# Nanobody substitutions against a bacterial nuclear transport factor 2 family protein

Target, a nuclear transport factor 2 family protein: MNRLIAALFALLATTAAAQDTDAEGELRQLLDEFMAGASANDAEMHDRFWSEDLVYTSSSGKRFGKAEIMQGLAEAPAEPEQAGPTYSARAVETRVFGDTAVITFTLVASTDGDEETRYFNTGVFRLDSDQWRAVAWQATKAVD

Starting nanobody, numbered sequentially along the chain: EVQLVESGGGLVQAGGSLRLSCVASGIFPGLDNMAWYRQPPGNERDWVATILDDTIYYADSVKGRFTVSRDNAKNTLYLQMNSLEPEDTATYYCWDYDWGIWGQGTLVTVSS

Backbone model:
Amino acid sequence: MNRLIAALFALLATTAAAQDTDAEGELRQLLDEFMAGASANDAEMHDRFWSEDLVYTSSSGKRFGKAEIMQGLAEAPAEPEQAGPTYSARAVETRVFGDTAVITFTLVASTDGDEETRYFNTGVFRLDSDQWRAVAWQATKAVD
Amino acid sequence: EVQLVESGGGLVQAGGSLRLSCVASGIFPGLDNMAWYRQPPGNERDWVATILDDTIYYADSVKGRFTVSRDNAKNTLYLQMNSLEPEDTATYYCWDYDWGIWGQGTLVTVSS
């Protein structure tokens, strides 16, 4: 159902270095938790993830905010995990600039080895009261 | 305000065909990230098909019999249903992934 932002992957590393390294780890964990919650249609995770002033631009050129996302989740039925395409994230990169961060990744949708649909995703996060939240999101269909 | 309205449902004999429409109002472009679901009487909604841009995914139960297409100039998503079986009896809904909105549904009844 809402599998455009689904799945996966964490990496834990020992602390060694800069505050940017710590923030990167937090953001990777947040993204992993969000991907798990998005697959489960988890309204609490979406409420945690998006900032109230979010601007979301979809791959179809639609623009909306957190209120529209939360409304859609409230109206969506529960879905079995095995229904529809599966989603994974590849090539996740995080860049931290103080209280602002940018995450880029490739979202991949597929079924049983069928043709993949790939989207380049860019998310901008702001640290607010010790919590990272997405303030801007752009998904664009990969063309190749 | 964006609304989705399904139409084209009705009563059809087994083996028959039916084409459903889902018309989107108020927004554009397009119906690029959409799905069809169905709810059989007394059951939960089941996934039927998903279109993500130019790639279409089908549930195994409808693969080869159902075809999704889209006409962005008319803001319409279609579901062509061929070789209908009584098990296809359901209320059919379209869903927009971007806004997370449902249509109100159109009833398809397939008689044996």

All structures here are computed, and each change in binding reflects how a structure prediction model rates the interface, not a measurement.

## The CDR loops and the target's K62 region

Step 1. What does P29->L + D53->F + Y57->V + D98->Y do to the starting nanobody?

Prediction: It becomes a far poorer predicted binder, so the starting design remains the current lead. No reliable pose emerges. The original D53 hydrogen-bonds to target Y119, Y57 to target T117, and D98 forms a salt bridge with target K62. Removing these polar groups together may cost too much.

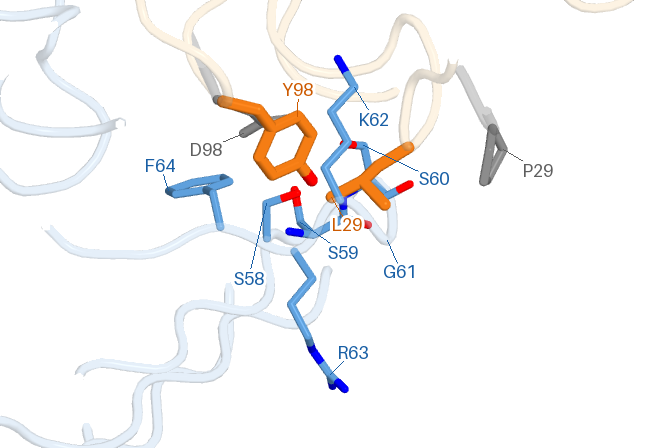
D98->Y and P29->L overlaid on the earlier pose near target S58, S60 and K62, with old side chains gray, new ones orange and target residues blue. Dashes in these pictures mark polar contacts in a single prediction; the text goes by what most predictions agree on, which may be fewer bonds.

Step 2. How does D98->E + W99->L in CDR3 compare?

Prediction: Predicted affinity is higher, and this variant becomes the current lead. E98 keeps the salt bridge to target K62 and hydrogen-bonds to target S58 as well as S60, perhaps thanks to its longer reach. L99 still rests against K62 but gives up the tryptophan's contact with target F64.

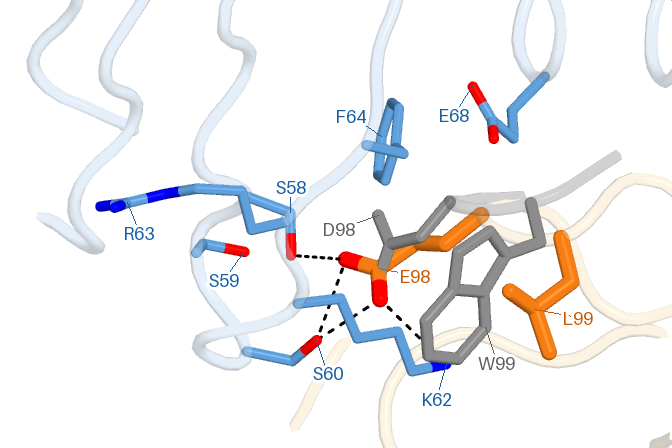
D98->E and W99->L beside target S58, S60, K62 and F64.

Step 3. What follows from P29->S + G30->V + Y57->F + G100->Y?

Prediction: This is a better predicted binder, and all four substitutions carry forward. In a shifted pose, Y100 lies against target H46, I69, G72 and L73, a largely nonpolar patch that glycine hardly reached. F57 adds target A109 and S110 to the tyrosine's P85 and T111 contacts. S29 lets go of target K62, while V30's backbone hydrogen-bonds to it. The new packing plausibly helps, though no substitution is tested alone.

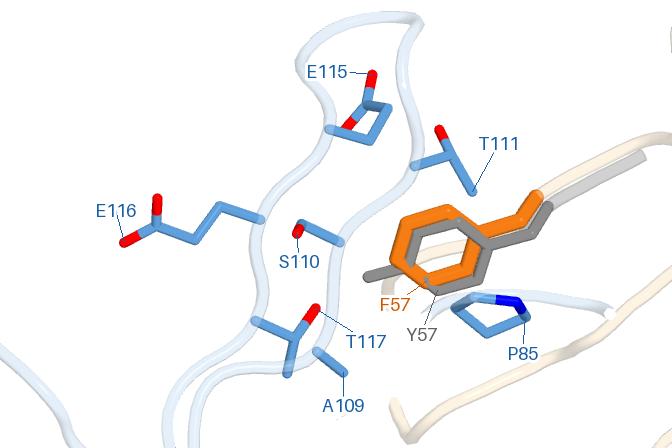
Y57->F among target P85, A109, S110 and T111.

Step 4. Where does A59->P + Y97->V leave the design?

Prediction: Predicted affinity is higher, making this the current lead. Binder position 59 in CDR2 only grazes target Q82 either way, and V97 in CDR3 loses most of the tyrosine's contact with target Y87. Binder T55 gains packing on target T117, but the contacts do not clearly explain the improvement.

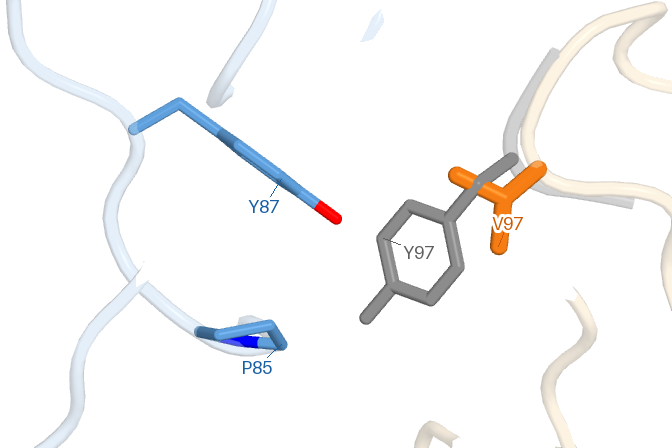
Y97->V near target P85 and Y87.

## CDR2 and the target's strands

Step 5. What is the effect of F28->L + D53->Y + F57->Y + E98->I?

Prediction: Predicted affinity is much lower, and the current lead stays. L28 in CDR1 loses the ring's contacts with target K62, R63 and F64, while uncharged I98 cannot bridge to K62. Y53 and Y57 add hydrogen bonds, but these apparently do not compensate.

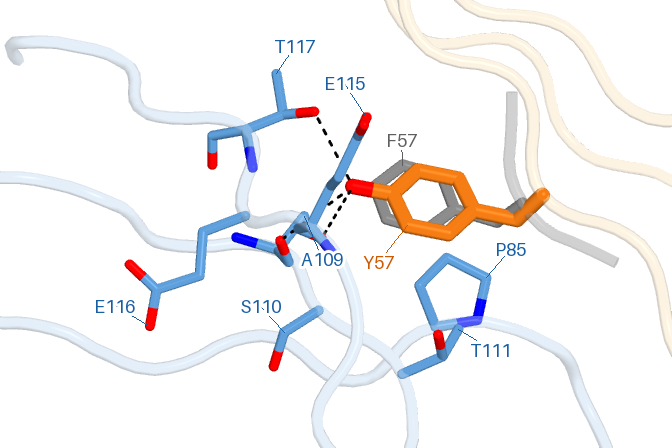
F57->Y beside target A109, T111, E115 and T117.

Step 6. How does V30->M + T55->N + F57->Y + E98->D fare?

Prediction: The result is a much poorer predicted binder and is dropped. N55 and Y57 both hydrogen-bond to target T117. However, M30 loses the backbone bond to target K62, and D98 loses its salt bridge there. Weakening that anchor may outweigh the CDR2 gains.

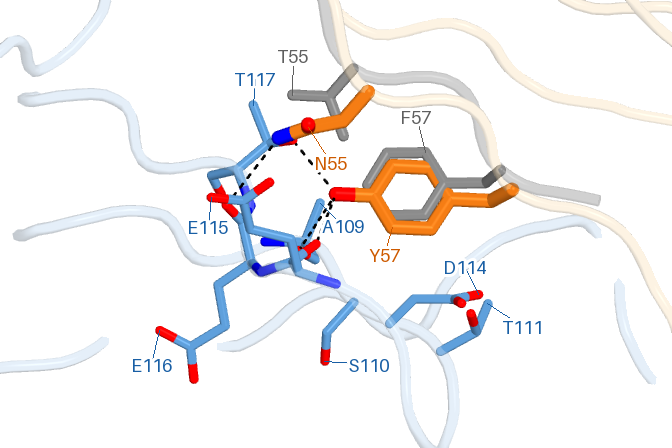
F57->Y and T55->N near target E115, E116 and T117.

Step 7. What happens with T50->E + L52->R + D96->E + V97->W?

Prediction: Predicted affinity falls far below the current lead's. In CDR2, E50 leaves target P85, and R52 trades packing on target Y87, T117 and Y119 for a salt bridge with target D114. Charged groups probably suit these packing sites badly. E96 still bridges to target K62, and W97 finds no lasting contact.

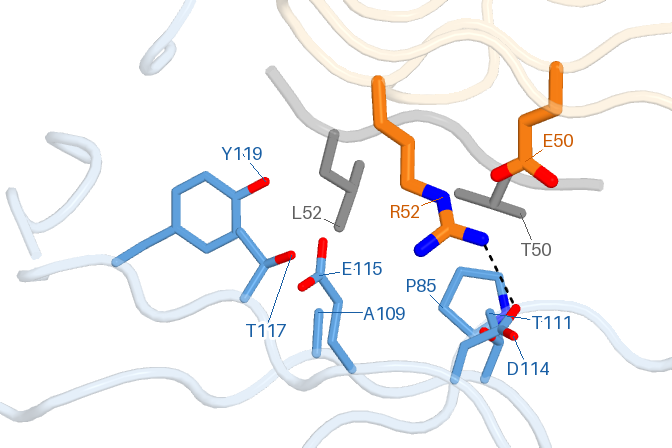
L52->R and T50->E near target P85, D114, T117 and Y119.

Step 8. What does N33->D + D53->Y + P59->L + L99->F change?

Prediction: It makes a far poorer predicted binder, which is discarded. The hydrogen bonds swap partners: binder position 33 moves from target S59 to Y119, and position 53 does the reverse. L59 packs against target Q82, and F99 against target K62 and F64. The original polar arrangement may fit better, but the contacts hardly account for so large a loss.

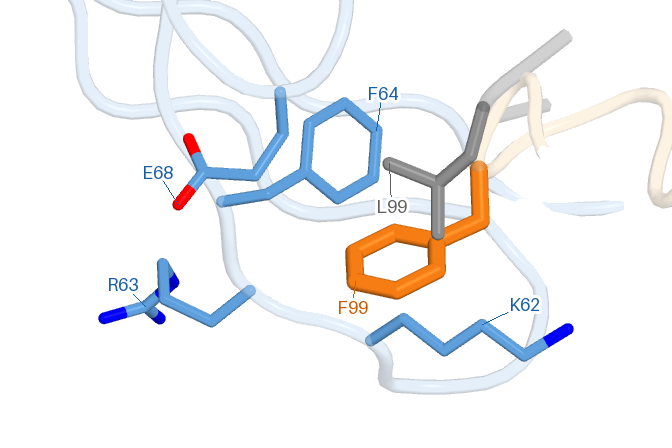
L99->F beside target K62 and F64.

Step 9. How does L52->P + I56->H + F57->R + D96->Y rank?

Prediction: Predicted affinity is far lower, so the current lead holds. The nanobody adopts a different pose. R57 pairs with target E115 in place of the ring's broad packing, P52 abandons target Y87, T117 and Y119, and H56 makes no lasting contact. Y96 cannot bridge to target K62. Both CDR2 and CDR3 thus appear to lose their footing.

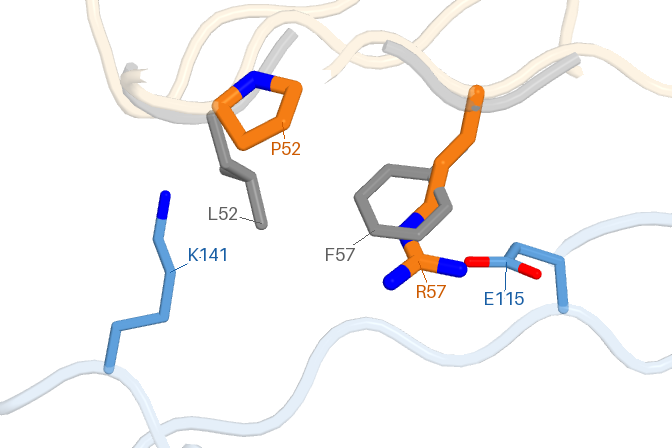
F57->R and L52->P near target E115 and K141, with the old binder overlaid on the new pose.

Step 10. What comes of F57->L + E98->D?

Prediction: This pair gives a much poorer predicted binder and is not kept. D98 retains its bonds to target S58, S60 and K62. L57 still touches target P85, A109, T111 and E115 but loses S110, E116 and T117. That suggests a flat ring covers these strands better, although the shorter acid could also contribute.

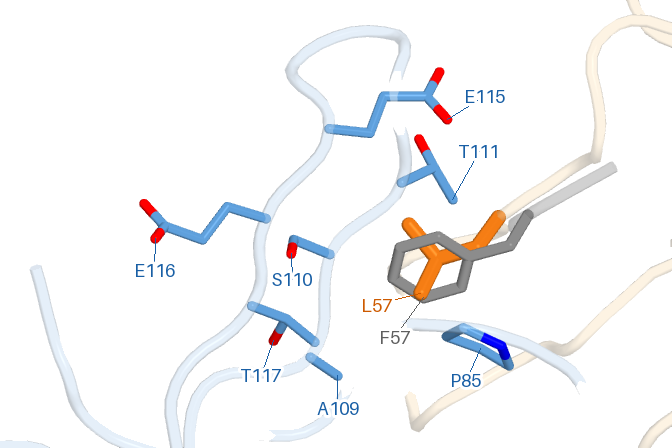
F57->L among target P85, A109, T111 and E115.

Step 11. What is the outcome of T50->W + F57->Y?

Prediction: Predicted affinity drops steeply, leaving the current lead in place. W50 packs on target G84 and P85, while Y57 and framework W47 both lose P85. The bulky tryptophan may crowd its neighbors away from this proline.

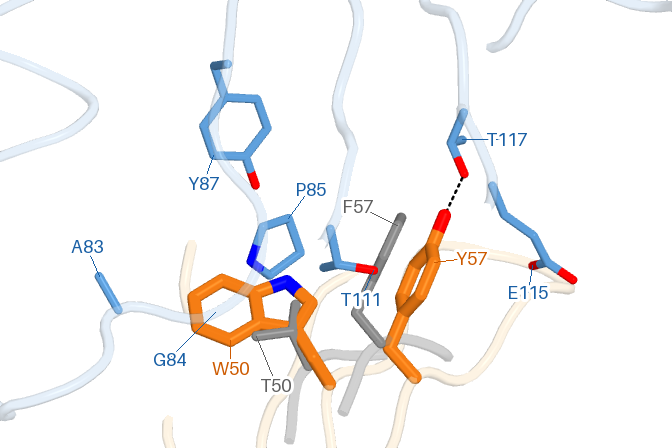
F57->Y and T50->W near target G84, P85, T111 and T117.

## Across the CDR1, CDR2 and CDR3 contacts

Step 12. How does F28->Y + L52->M + P59->Y + L99->E compare?

Prediction: Predicted affinity is about the same, and the current lead is retained. M52, flexible and nonpolar, keeps the leucine's partners and adds target A109. Y59 packs on target Q82, and E99 on target K62 and F64, while Y28 only brushes K62. Gains and losses may cancel.

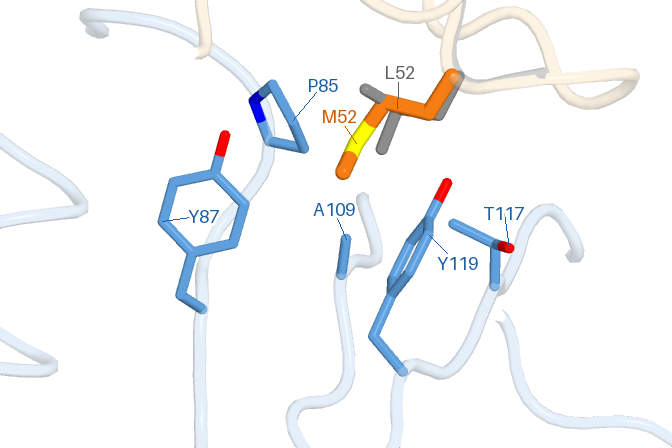
L52->M against target Y87, A109, T117 and Y119.

Step 13. What does V30->G + F57->Y do?

Prediction: The variant is a poorer predicted binder and is set aside. G30 preserves the backbone bond to target K62. Y57 hydrogen-bonds to target T117 and nearby backbone but no longer packs on target P85. Its hydroxyl may pull the ring out of place, though glycine's flexibility could matter too.

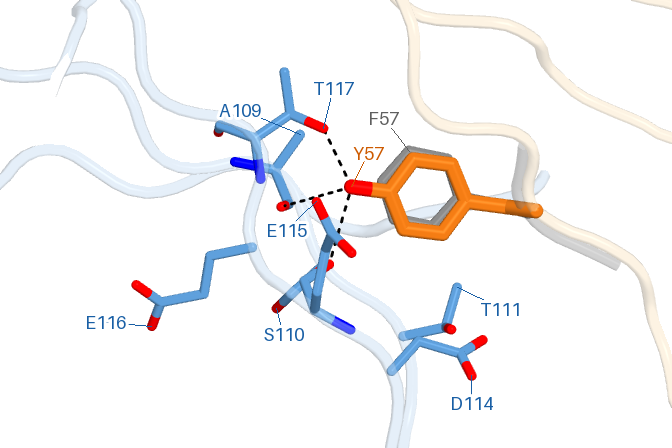
F57->Y near target A109, D114, E115 and T117.

Step 14. What results from F57->K + L99->Q?

Prediction: Predicted affinity is much lower than the current lead's. Of the ring's partners, K57 keeps only target T111, and it forms no salt bridge with the nearby acids. Q99 merely skims target F64, and binder E98 loses its bridge to target K62. Both polar replacements seem to sacrifice packing for little return.

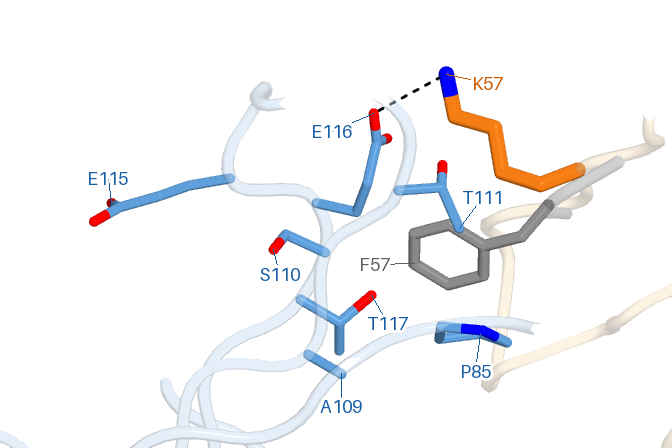
F57->K near target P85, T111 and E115.

Step 15. How does D53->K + D96->L perform?

Prediction: A far poorer predicted binder results, and the current lead is unchanged. K53 exchanges the hydrogen bond to target Y119 for one to target S59's backbone and puts a positive charge beside target K141. L96 loses the bridge to target K62. Both lysines probably favor acidic neighbors.

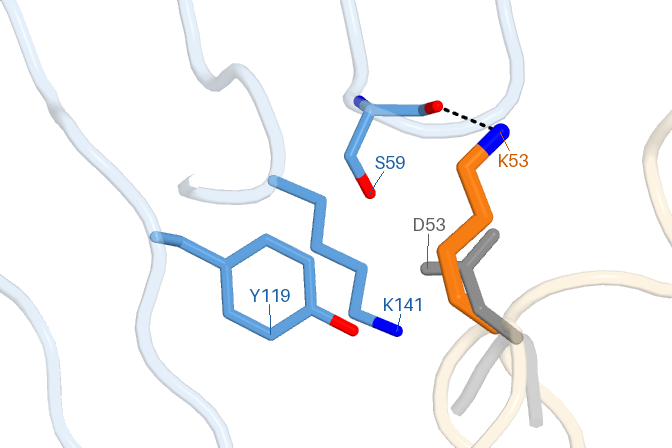
D53->K beside target S59, Y119 and K141.

Step 16. What follows from T55->R + V97->A?

Prediction: Predicted affinity is far lower, so neither substitution is kept. R55 gains a salt bridge to target E115 and hydrogen bonds to target T111 and T117, while A97 loses a faint contact with target Y87. The pose shifts, and CDR1 loses contacts with target S59, S60 and K62. Accommodating arginine may pull that loop away.

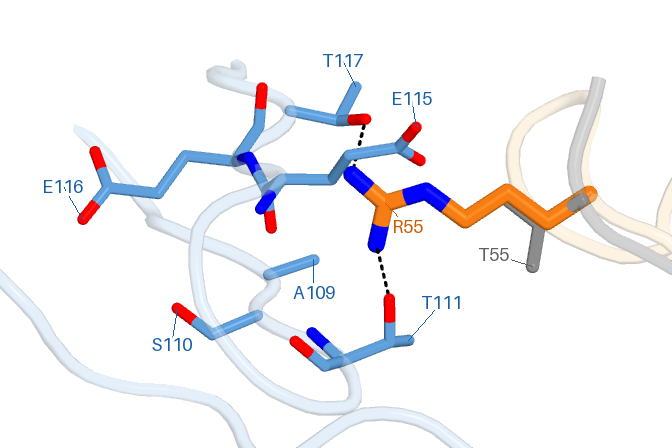
T55->R near target T111, E115 and T117, with the old binder overlaid on the new pose.

## The whole interface

The best design comes from step 4 and combines the substitutions of steps 2, 3 and 4. It is a far better predicted binder than the start, with a confidently modelled interface.

Final nanobody: EVQLVESGGGLVQAGGSLRLSCVASGIFSVLDNMAWYRQPPGNERDWVATILDDTIFYPDSVKGRFTVSRDNAKNTLYLQMNSLEPEDTATYYCWDVELYIWGQGTLVTVSS

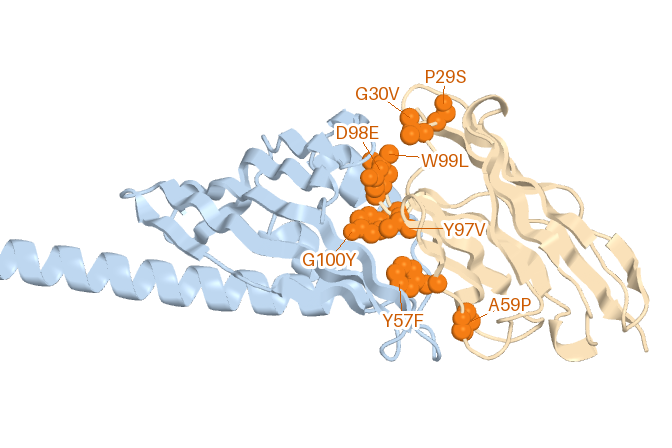
The final complex, with the target pale blue, the binder pale orange and side chains that differ from the start as orange spheres.

Because substitutions always come in groups, preferences at single positions are inferences. The predictions favor acidic binder residues D96 and E98 at target K62, with E98 also bonding to target S58 and S60. In CDR1, the V30 backbone and N33 add hydrogen bonds to this region. Binder D53 suits target Y119 and K141.

For packing, they favor phenylalanine at binder position 57 across target P85 and the A109 to T117 strands, leucine or methionine at 52, and compact threonines at 50 and 55. Binder Y100 covers the target's helical patch at H46, I69, G72 and L73.

The predictions weigh against removing the acids at binder positions 53, 96 and 98, adding bulk at 50, or placing positive charges at 52, 55 or 57. Extra hydrogen bonds or salt bridges do not raise predicted affinity here when existing packing or the hold on target K62 is lost with them.